Q: A histidine sits among methionines and other hydrophobic residues on the helical face of my target, a tetratrico peptide repeat group 5 domain-containing protein from Bacillaceae. How does my nanobody meet it?

Target: MSNKEYDEAKVMLEAMINDSPEDPVINYHCAAVNDALGYETKAIPYYRRALENGVSGDLREAAYIQLGSSYRCIGEYDFAGEVLEKGLSEFPENPAMKVFYNMTLYNKGDHKKAFTNMLADLVSGSSEEWIRKYEKALRFYSEDVDKVWR

Starting nanobody: QVQLQESGGGLVQPGGSLRLSCAASGFISDDSIMSWVRQAPGEGREWVSSIELSNGNTYYDDSVKGRFTIARDNVKNTLYLLMDSLKSDDTAVYYCTTLENNKTDYVTLLVWGQGTQVTVSS

The two are predicted to dock like this:
Amino acid sequence: MSNKEYDEAKVMLEAMINDSPEDPVINYHCAAVNDALGYETKAIPYYRRALENGVSGDLREAAYIQLGSSYRCIGEYDFAGEVLEKGLSEFPENPAMKVFYNMTLYNKGDHKKAFTNMLADLVSGSSEEWIRKYEKALRFYSEDVDKVWR
Amino acid sequence: QVQLQESGGGLVQPGGSLRLSCAASGFISDDSIMSWVRQAPGEGREWVSSIELSNGNTYYDDSVKGRFTIARDNVKNTLYLLMDSLKSDDTAVYYCTTLENNKTDYVTLLVWGQGTQVTVSS
């Protein structure tokens, strides 16, 4: 979409939010439009209000991921981790949320844990024949990826 | 992607009434916001009214409050704009729009109809 179309959406949403400032769906769309325009700092408060005011379903899952991603983009890795942990407590099997969480661990310097988690998730979630064929070995090595076997 | 087709425009005298319809083909999620936007000749686009599908809340620009009513028929998948007490300033092409998350990539998507002409002639 063009920036002009996003600006038009922003005008509509700002008019609606004046009348319903706590509305979770309107706050979500305000966040998503600012996010799409590259205004991560402006998007963050809207995502937070959407979550705090009980946005549900697919938008709730998306809001956790996108807020976590927005915090990551501005280098707020502790806030990103907190949001994505809470999201995973509510949506423990969301594969995108797991990826963003592990990217956040990587950003915080927890590289081994991030890699180990992503390897375990790959093994658990894959239907690929060659991954399934080596599942037992992959799980075994994921327990300590740096270990040397002599 | 949803497609939107407006109808119901026409020529009307000041003080008259019209009902615009916007037929949607395809799925529109309950998380979407549907809107009417108008464009007078030589002017930019102007937001008129919106309805939030999740709860039915309606929103109006100050210039149309009390005169226009937005409504949705979920069974027919149709958006309406009931226009009363029409003025010459209401002359414009009226567009139906939907604001939604694209399920393919979760990017915000604004979808436009083709427009229907409303002319208020004194």
């Amino acid at each position: 979409m063009s920036n002009k179309e996003y600006d038009e959406a922003k005008v509509m949403l700002e008019a609606m939010i004046n009348d319903s400032p706590e509305d979770p769906v309107i706050n979500y769309h305000c966040a998503a439009v600012n996010d799409a325009l590259g205004y991560e700092t402006k998007a963050i408060p809207y995502y937070r209000r959407a979550l705090e005011n009980g946005v549900s379903g697919d938008l709730r899952e998306a809001a956790y991921i996108q807020l976590g991603s927005s915090y990551r983009c501005i280098g707020e890795y502790d806030f990103a981790g907190e949001v994505l942990e809470k999201g995973l407590s509510e949506f423990p099997e969301n594969p995108a949320m797991k990826v963003f969480y592990n990217m956040t661990l990587y950003n915080k310097g927890d590289h081994k844990k991030a890699f180990t988690n992503m390897l375990a998730d790959l093994v658990s979630g894959s239907s690929e024949e060659w991954i399934r064929k080596y599942e037992k070995a992959l799980r075994f090595y994921s327990e300590d990826v740096d270990k040397v076997w002599r | 992607q949803v497609q939107l087709q407006e109808s119901g425009g026409g020529l009307v005298q000041p003080g008259g009434s019209l009902r615009l319809s916007c037929a949607a083909s395809g799925f529109i999620s309950d998380d979407s916001i549907m809107s009417w936007v108008r464009q007078a000749p030589g002017e930019g686009r102007e937001w008129v009214s919106s309805i939030e599908l999740s709860n039915g809340n309606t929103y109006y620009d100050d210039s149309v409050k009390g005169r226009f009513t937005i409504a949705r028929d979920n069974v027919k998948n149709t958006l309406y704009l009931l226009m009363d007490s029409l003025k010459s300033d209401d002359t414009a092409v009226y567009y139906c729009t939907t604001l939604e998350n694209n399920k393919t990539d979760y990017v915000t998507l604004l979808v436009w109809g083709q427009g229907t002409q409303v002319t208020v002639s004194s």

A: The structures, and the outcomes judged from their interfaces, are computed rather than measured. Numbering runs sequentially along each chain. The binder's Asp31, Ile33 and Leu99 surround that histidine, His29, while its Trp47, Ser50 and Tyr59 cover the helix bearing target Met12 and Met16.

Q: Would N101W with L109G bind better or worse than the start?

A: Neither; it's predicted to be about the same. Binder Asn101 touches only target Leu59. Tryptophan adds Tyr28, Asp58 and Ala62 there, hydrogen-bonding to Tyr28, yet the pair brings no gain. Position 109 grazes target Met1 either way.

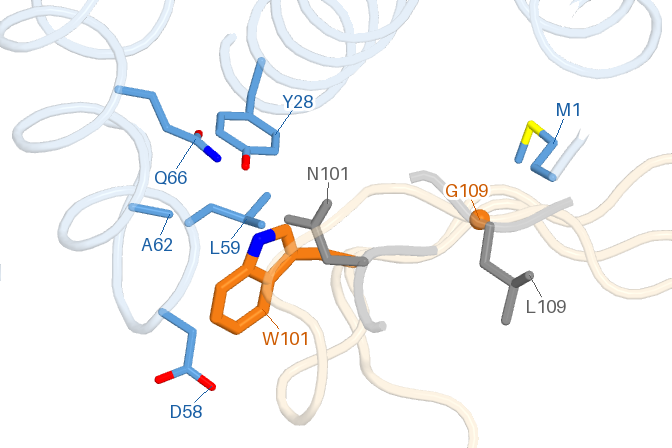
N101W and L109G near target Met1, Tyr28 and Leu59, with old side chains gray, new ones orange and target residues blue. In every panel, a dashed line is a polar contact in that particular model; the text follows the consensus of the predictions, so the two can differ.

Q: Does the I33E, N57D, L99M, L109I design show enhanced affinity?

A: No, predicted affinity is greatly diminished, and no reliable pose emerges. Burying a charge where binder Ile33 meets target Met16 and His29 may be responsible, but that edit isn't isolated.

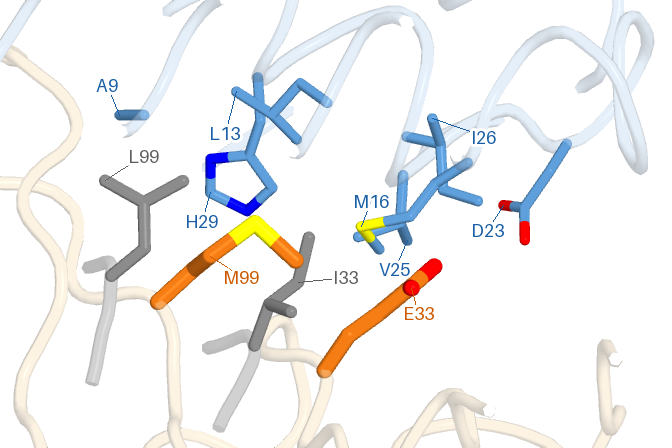
I33E and L99M near target Leu13, Met16 and His29.

Q: Is binding impaired by D31T with L110I?

A: No, modelled binding is preserved. Binder Thr31 still touches target Leu59 and keeps the backbone hydrogen bond to His29, which needs no particular side chain. Position 110 trades target Met12 for Met1 and Glu5.

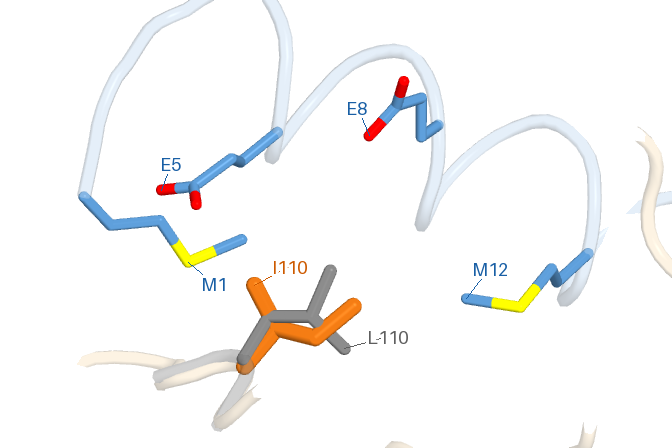
L110I near target Met1, Glu5 and Met12.

Q: I'm deciding whether to order I33L. Better or worse?

A: Worse; predicted binding drops. Leucine keeps target Met16 but loses His29, and the hydrogen bonds from binder Asp31 and Asn55 disappear, despite new contacts elsewhere. Isoleucine's branching seems to fit this spot better.

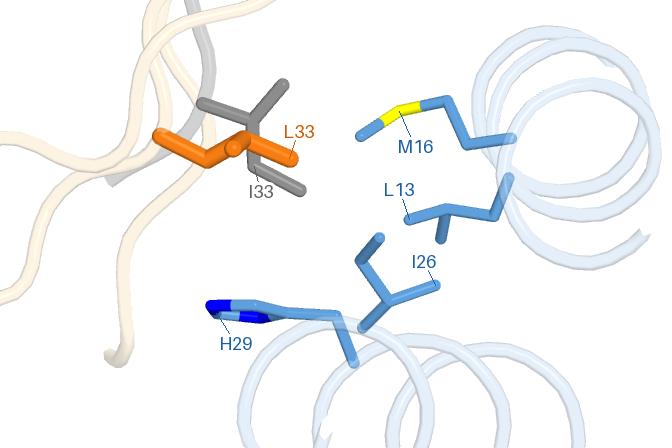
I33L near target Met16, Ile26 and His29.

Q: Does E52L enhance affinity?

A: Yes, predicted affinity is enhanced. Binder Glu52 touches target Ile26 but lies near the like-charged Asp23. Leucine rests against target Val25 and Ile26, probably relieving repulsion while suiting that hydrophobic patch, though binder Tyr59 lets go of Ile26. This becomes the current lead.

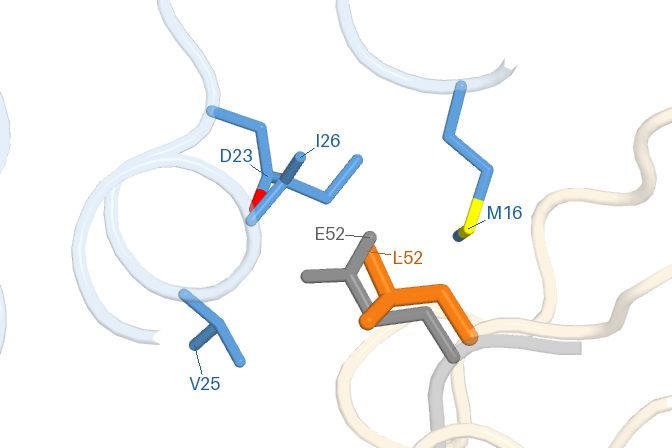
E52L near target Asp23, Val25 and Ile26.

Q: Is binding impaired by G56L?

A: No, it's expected to be preserved. Neither residue makes lasting contact with the target, and the edit isn't kept.

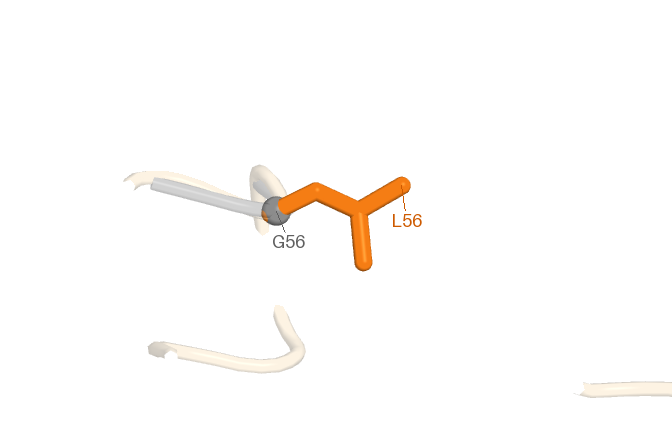
G56L, with no target residue close enough to draw.

Q: Is N101Y with L109Q better or worse than the current lead?

A: Better; computed binding improves, and both edits are kept. Binder Asn101 now touches target Tyr28 and Leu59, and tyrosine extends that to Asp58 and Ala62. Position 109 still only brushes target Met1. The ring may help, but tryptophan reaches the same residues without a gain in a different background, so neither edit earns sole credit.

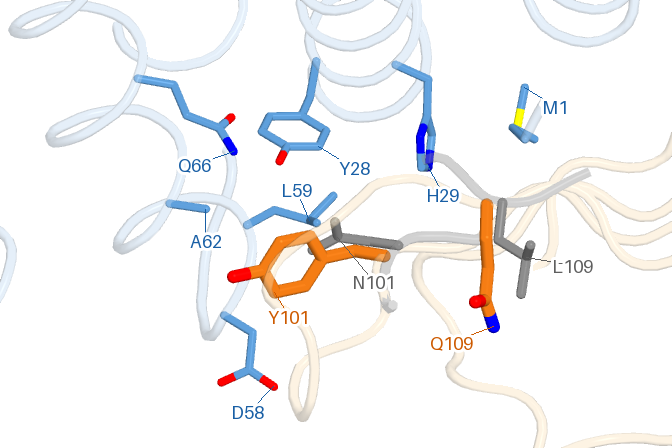
N101Y and L109Q near target Met1, Tyr28, Asp58, Leu59 and Ala62.

Q: Do E100F, Y106G, T108I and Q109P together enhance affinity?

A: No, predicted affinity is diminished. These positions have only glancing contacts beforehand, and 106 and 108 lose most of theirs. Binder Leu99 also leaves target Met12, and binder Trp112 loses a hydrogen bond to target Glu5. Glycine and proline may reshape the CDR3 loop.

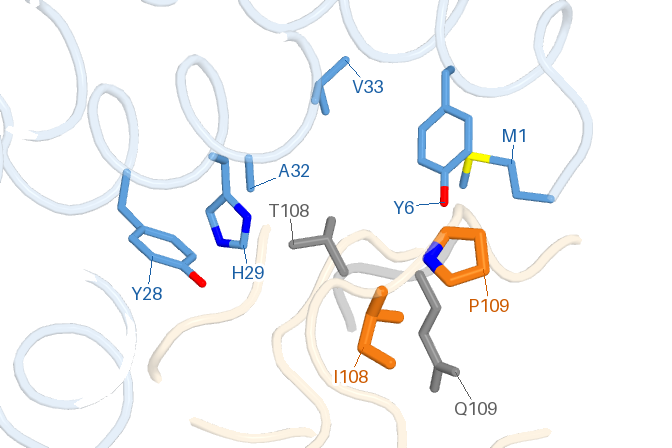
T108I and Q109P near target Met1, Tyr6 and Val33.

Q: Is binding impaired by D31T, Y106G, T108V and L110I?

A: No, it's preserved in the prediction. Binder Gly106 and Val108 turn faint contacts into backbone hydrogen bonds with target Gln66 and Tyr6, and the valine meets target Ala32. Position 110 loses target Glu5. The current lead stands.

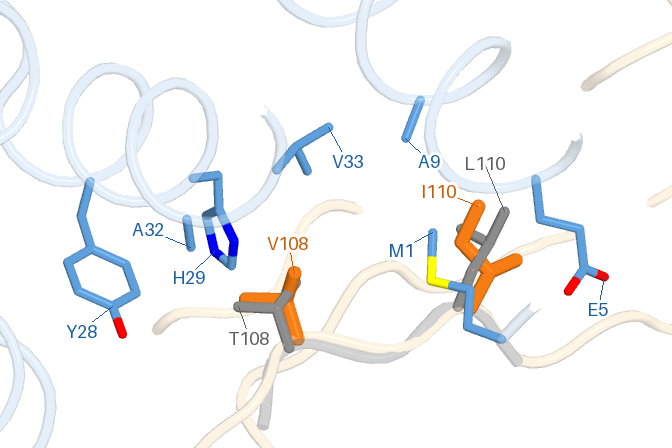
T108V and L110I near target Met1, Glu5 and Ala32.

Q: Would D30R bind better or worse?

A: Neither; modelled binding is about the same. Position 30 has no steady target partner with either charge, so the current lead stays.

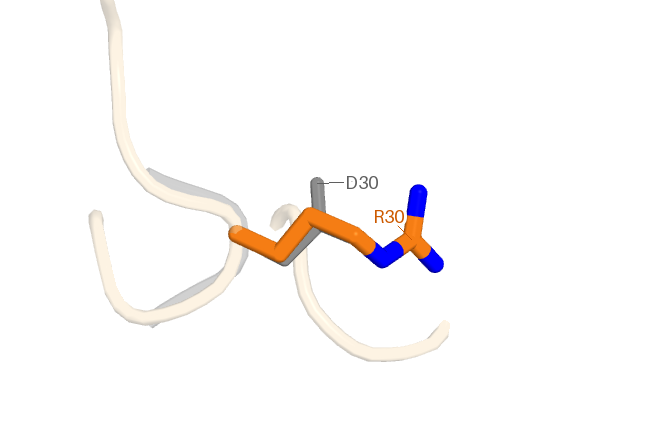
D30R, with no target residue close enough to draw.

Q: Does the L52D, Y59R, Y101F, T108Y design show enhanced affinity?

A: No, computed affinity is sharply diminished. Binder Asp52 gives up target Val25 and Ile26 and puts an acid back beside Asp23. Binder Arg59 forms a salt bridge with that aspartate but leaves target Met16, while binder Phe101 loses target Tyr28, Asp58 and Ala62. These losses apparently outweigh the new packing and hydrogen bonds of binder Tyr108.

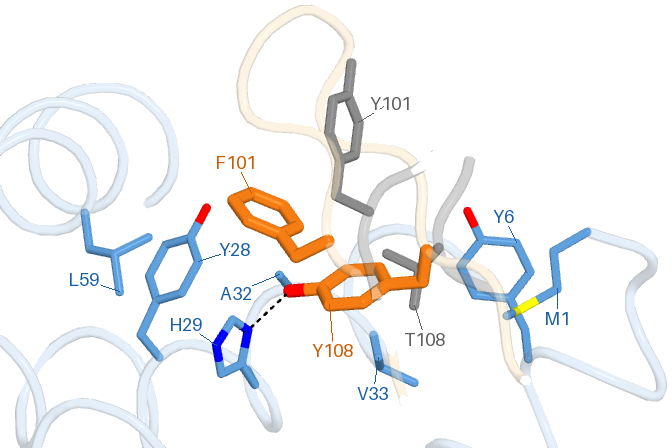
T108Y and Y101F near target Tyr6, His29 and Leu59, with the old binder laid onto the new pose.

Q: Is binding impaired by D30R, G56L, Y106A and T108I?

A: Not at all; it's predicted to be enhanced, and all four join the current lead. Where binder Thr108 only skims the surface, isoleucine settles against target Tyr6, Ala32 and Val33. The other edited positions make little or no contact. Hydrophobic packing is a plausible cause, but T108I isn't isolated, and it doesn't settle this way alongside E100F, Y106G and Q109P.

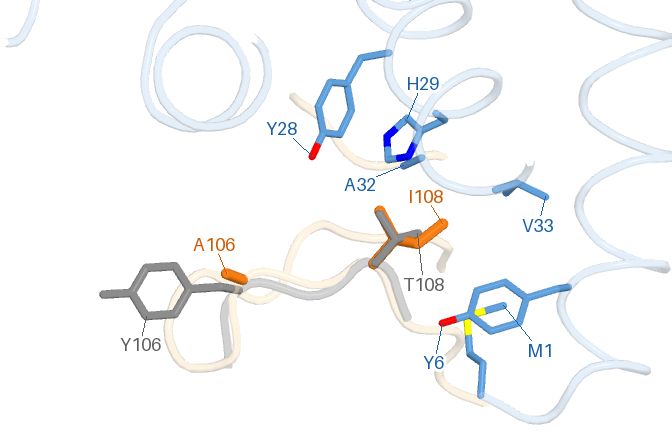
T108I and Y106A near target Tyr6, Ala32 and Val33.

Q: What about I33E, S35R, S50R and Y59P: better or worse?

A: Far worse; predicted binding drops, with no dependable pose. The original residues line target Met12 and Met16, a nonpolar surface likely to resist buried charges. Proline may also distort the binder's strand.

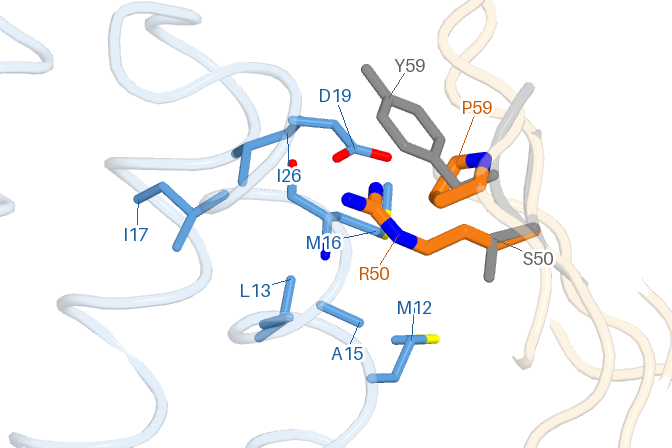
Y59P and S50R near target Met12, Met16 and Asp19, with the variant laid onto the earlier design's pose.

Q: Is affinity enhanced by D31T, E100F, D105L and Q109P?

A: No, modelled affinity is greatly diminished. The edited positions' contacts are unchanged, and scattered gains and losses elsewhere don't explain so large a drop. E100F and Q109P also appear together in an earlier weaker design, which casts suspicion on the pair.

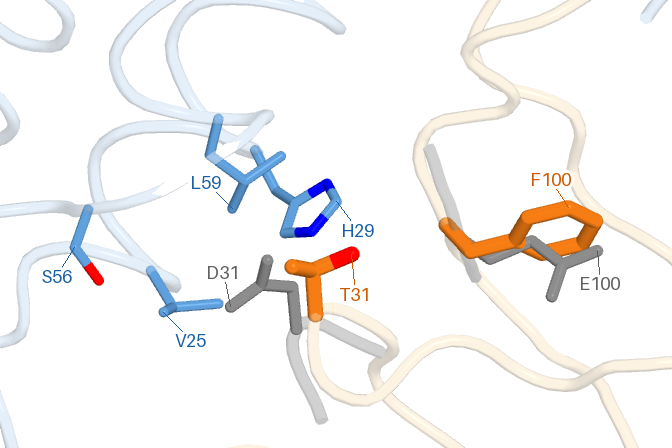
D31T and E100F near target His29 and Leu59.

Q: Does L99H impair binding?

A: No, it's expected to hold. Histidine keeps target Met1 and Met12 but loses Leu13 and His29. Binder Ile108 shifts onto target Tyr28 and His29, perhaps compensating. The current lead keeps leucine.

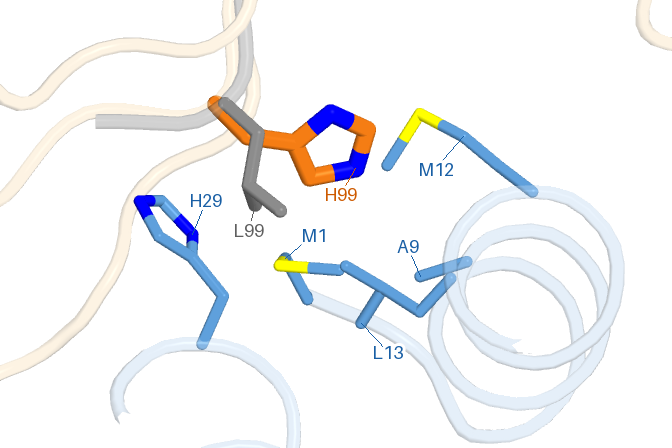
L99H near target Met1, Met12, Leu13 and His29.

Q: Would S35G, S54E, N55D and K103E bind better or worse?

A: Far worse; computed binding drops steeply. Binder Asn55's hydrogen bond to target Asp23 and binder Lys103's salt bridge to target Asp58 each give way to acid facing acid. Repulsion is the likely cause, though each edit's share is unknown.

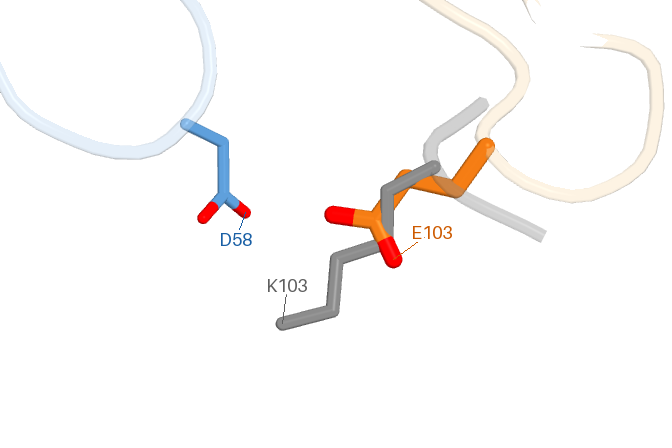
K103E near target Asp58.

Q: Which design is best overall?

A: The one carrying D30R, E52L, G56L, N101Y, Y106A, T108I and L109Q. It's predicted to bind far better than the start, with a confidently modelled interface.

Final nanobody: QVQLQESGGGLVQPGGSLRLSCAASGFISRDSIMSWVRQAPGEGREWVSSILLSNLNTYYDDSVKGRFTIARDNVKNTLYLLMDSLKSDDTAVYYCTTLEYNKTDAVIQLVWGQGTQVTVSS

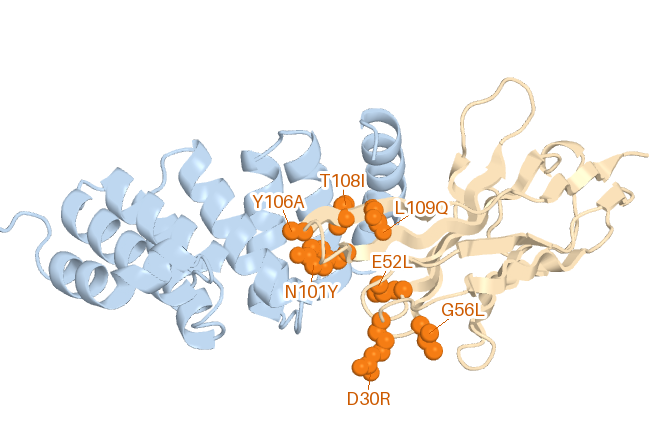
The whole final complex, target pale blue and binder pale orange, with side chains that differ from the start as orange spheres.

Q: What does this target want from a binder?

A: The predictions favor an uncharged, largely hydrophobic center, with binder Ile33, Trp47, Ser50, Tyr59 and Leu99 covering target Met12, Met16 and His29. Position 33 prefers isoleucine even to leucine, whereas 99 tolerates histidine. Leucine at 52, against target Val25 and Ile26, is the clearest single gain. Tyrosine at 101 and isoleucine at 108 extend the packing, though their support comes from combined edits.

At the rim, they favor partners for the target's acids: binder Arg45 for Glu8, Asn55 for Asp23, Lys103 for Asp58 and Trp112 for Glu5. They argue against acids at binder positions 52, 55 and 103, charges over the central methionines, and E100F together with Q109P.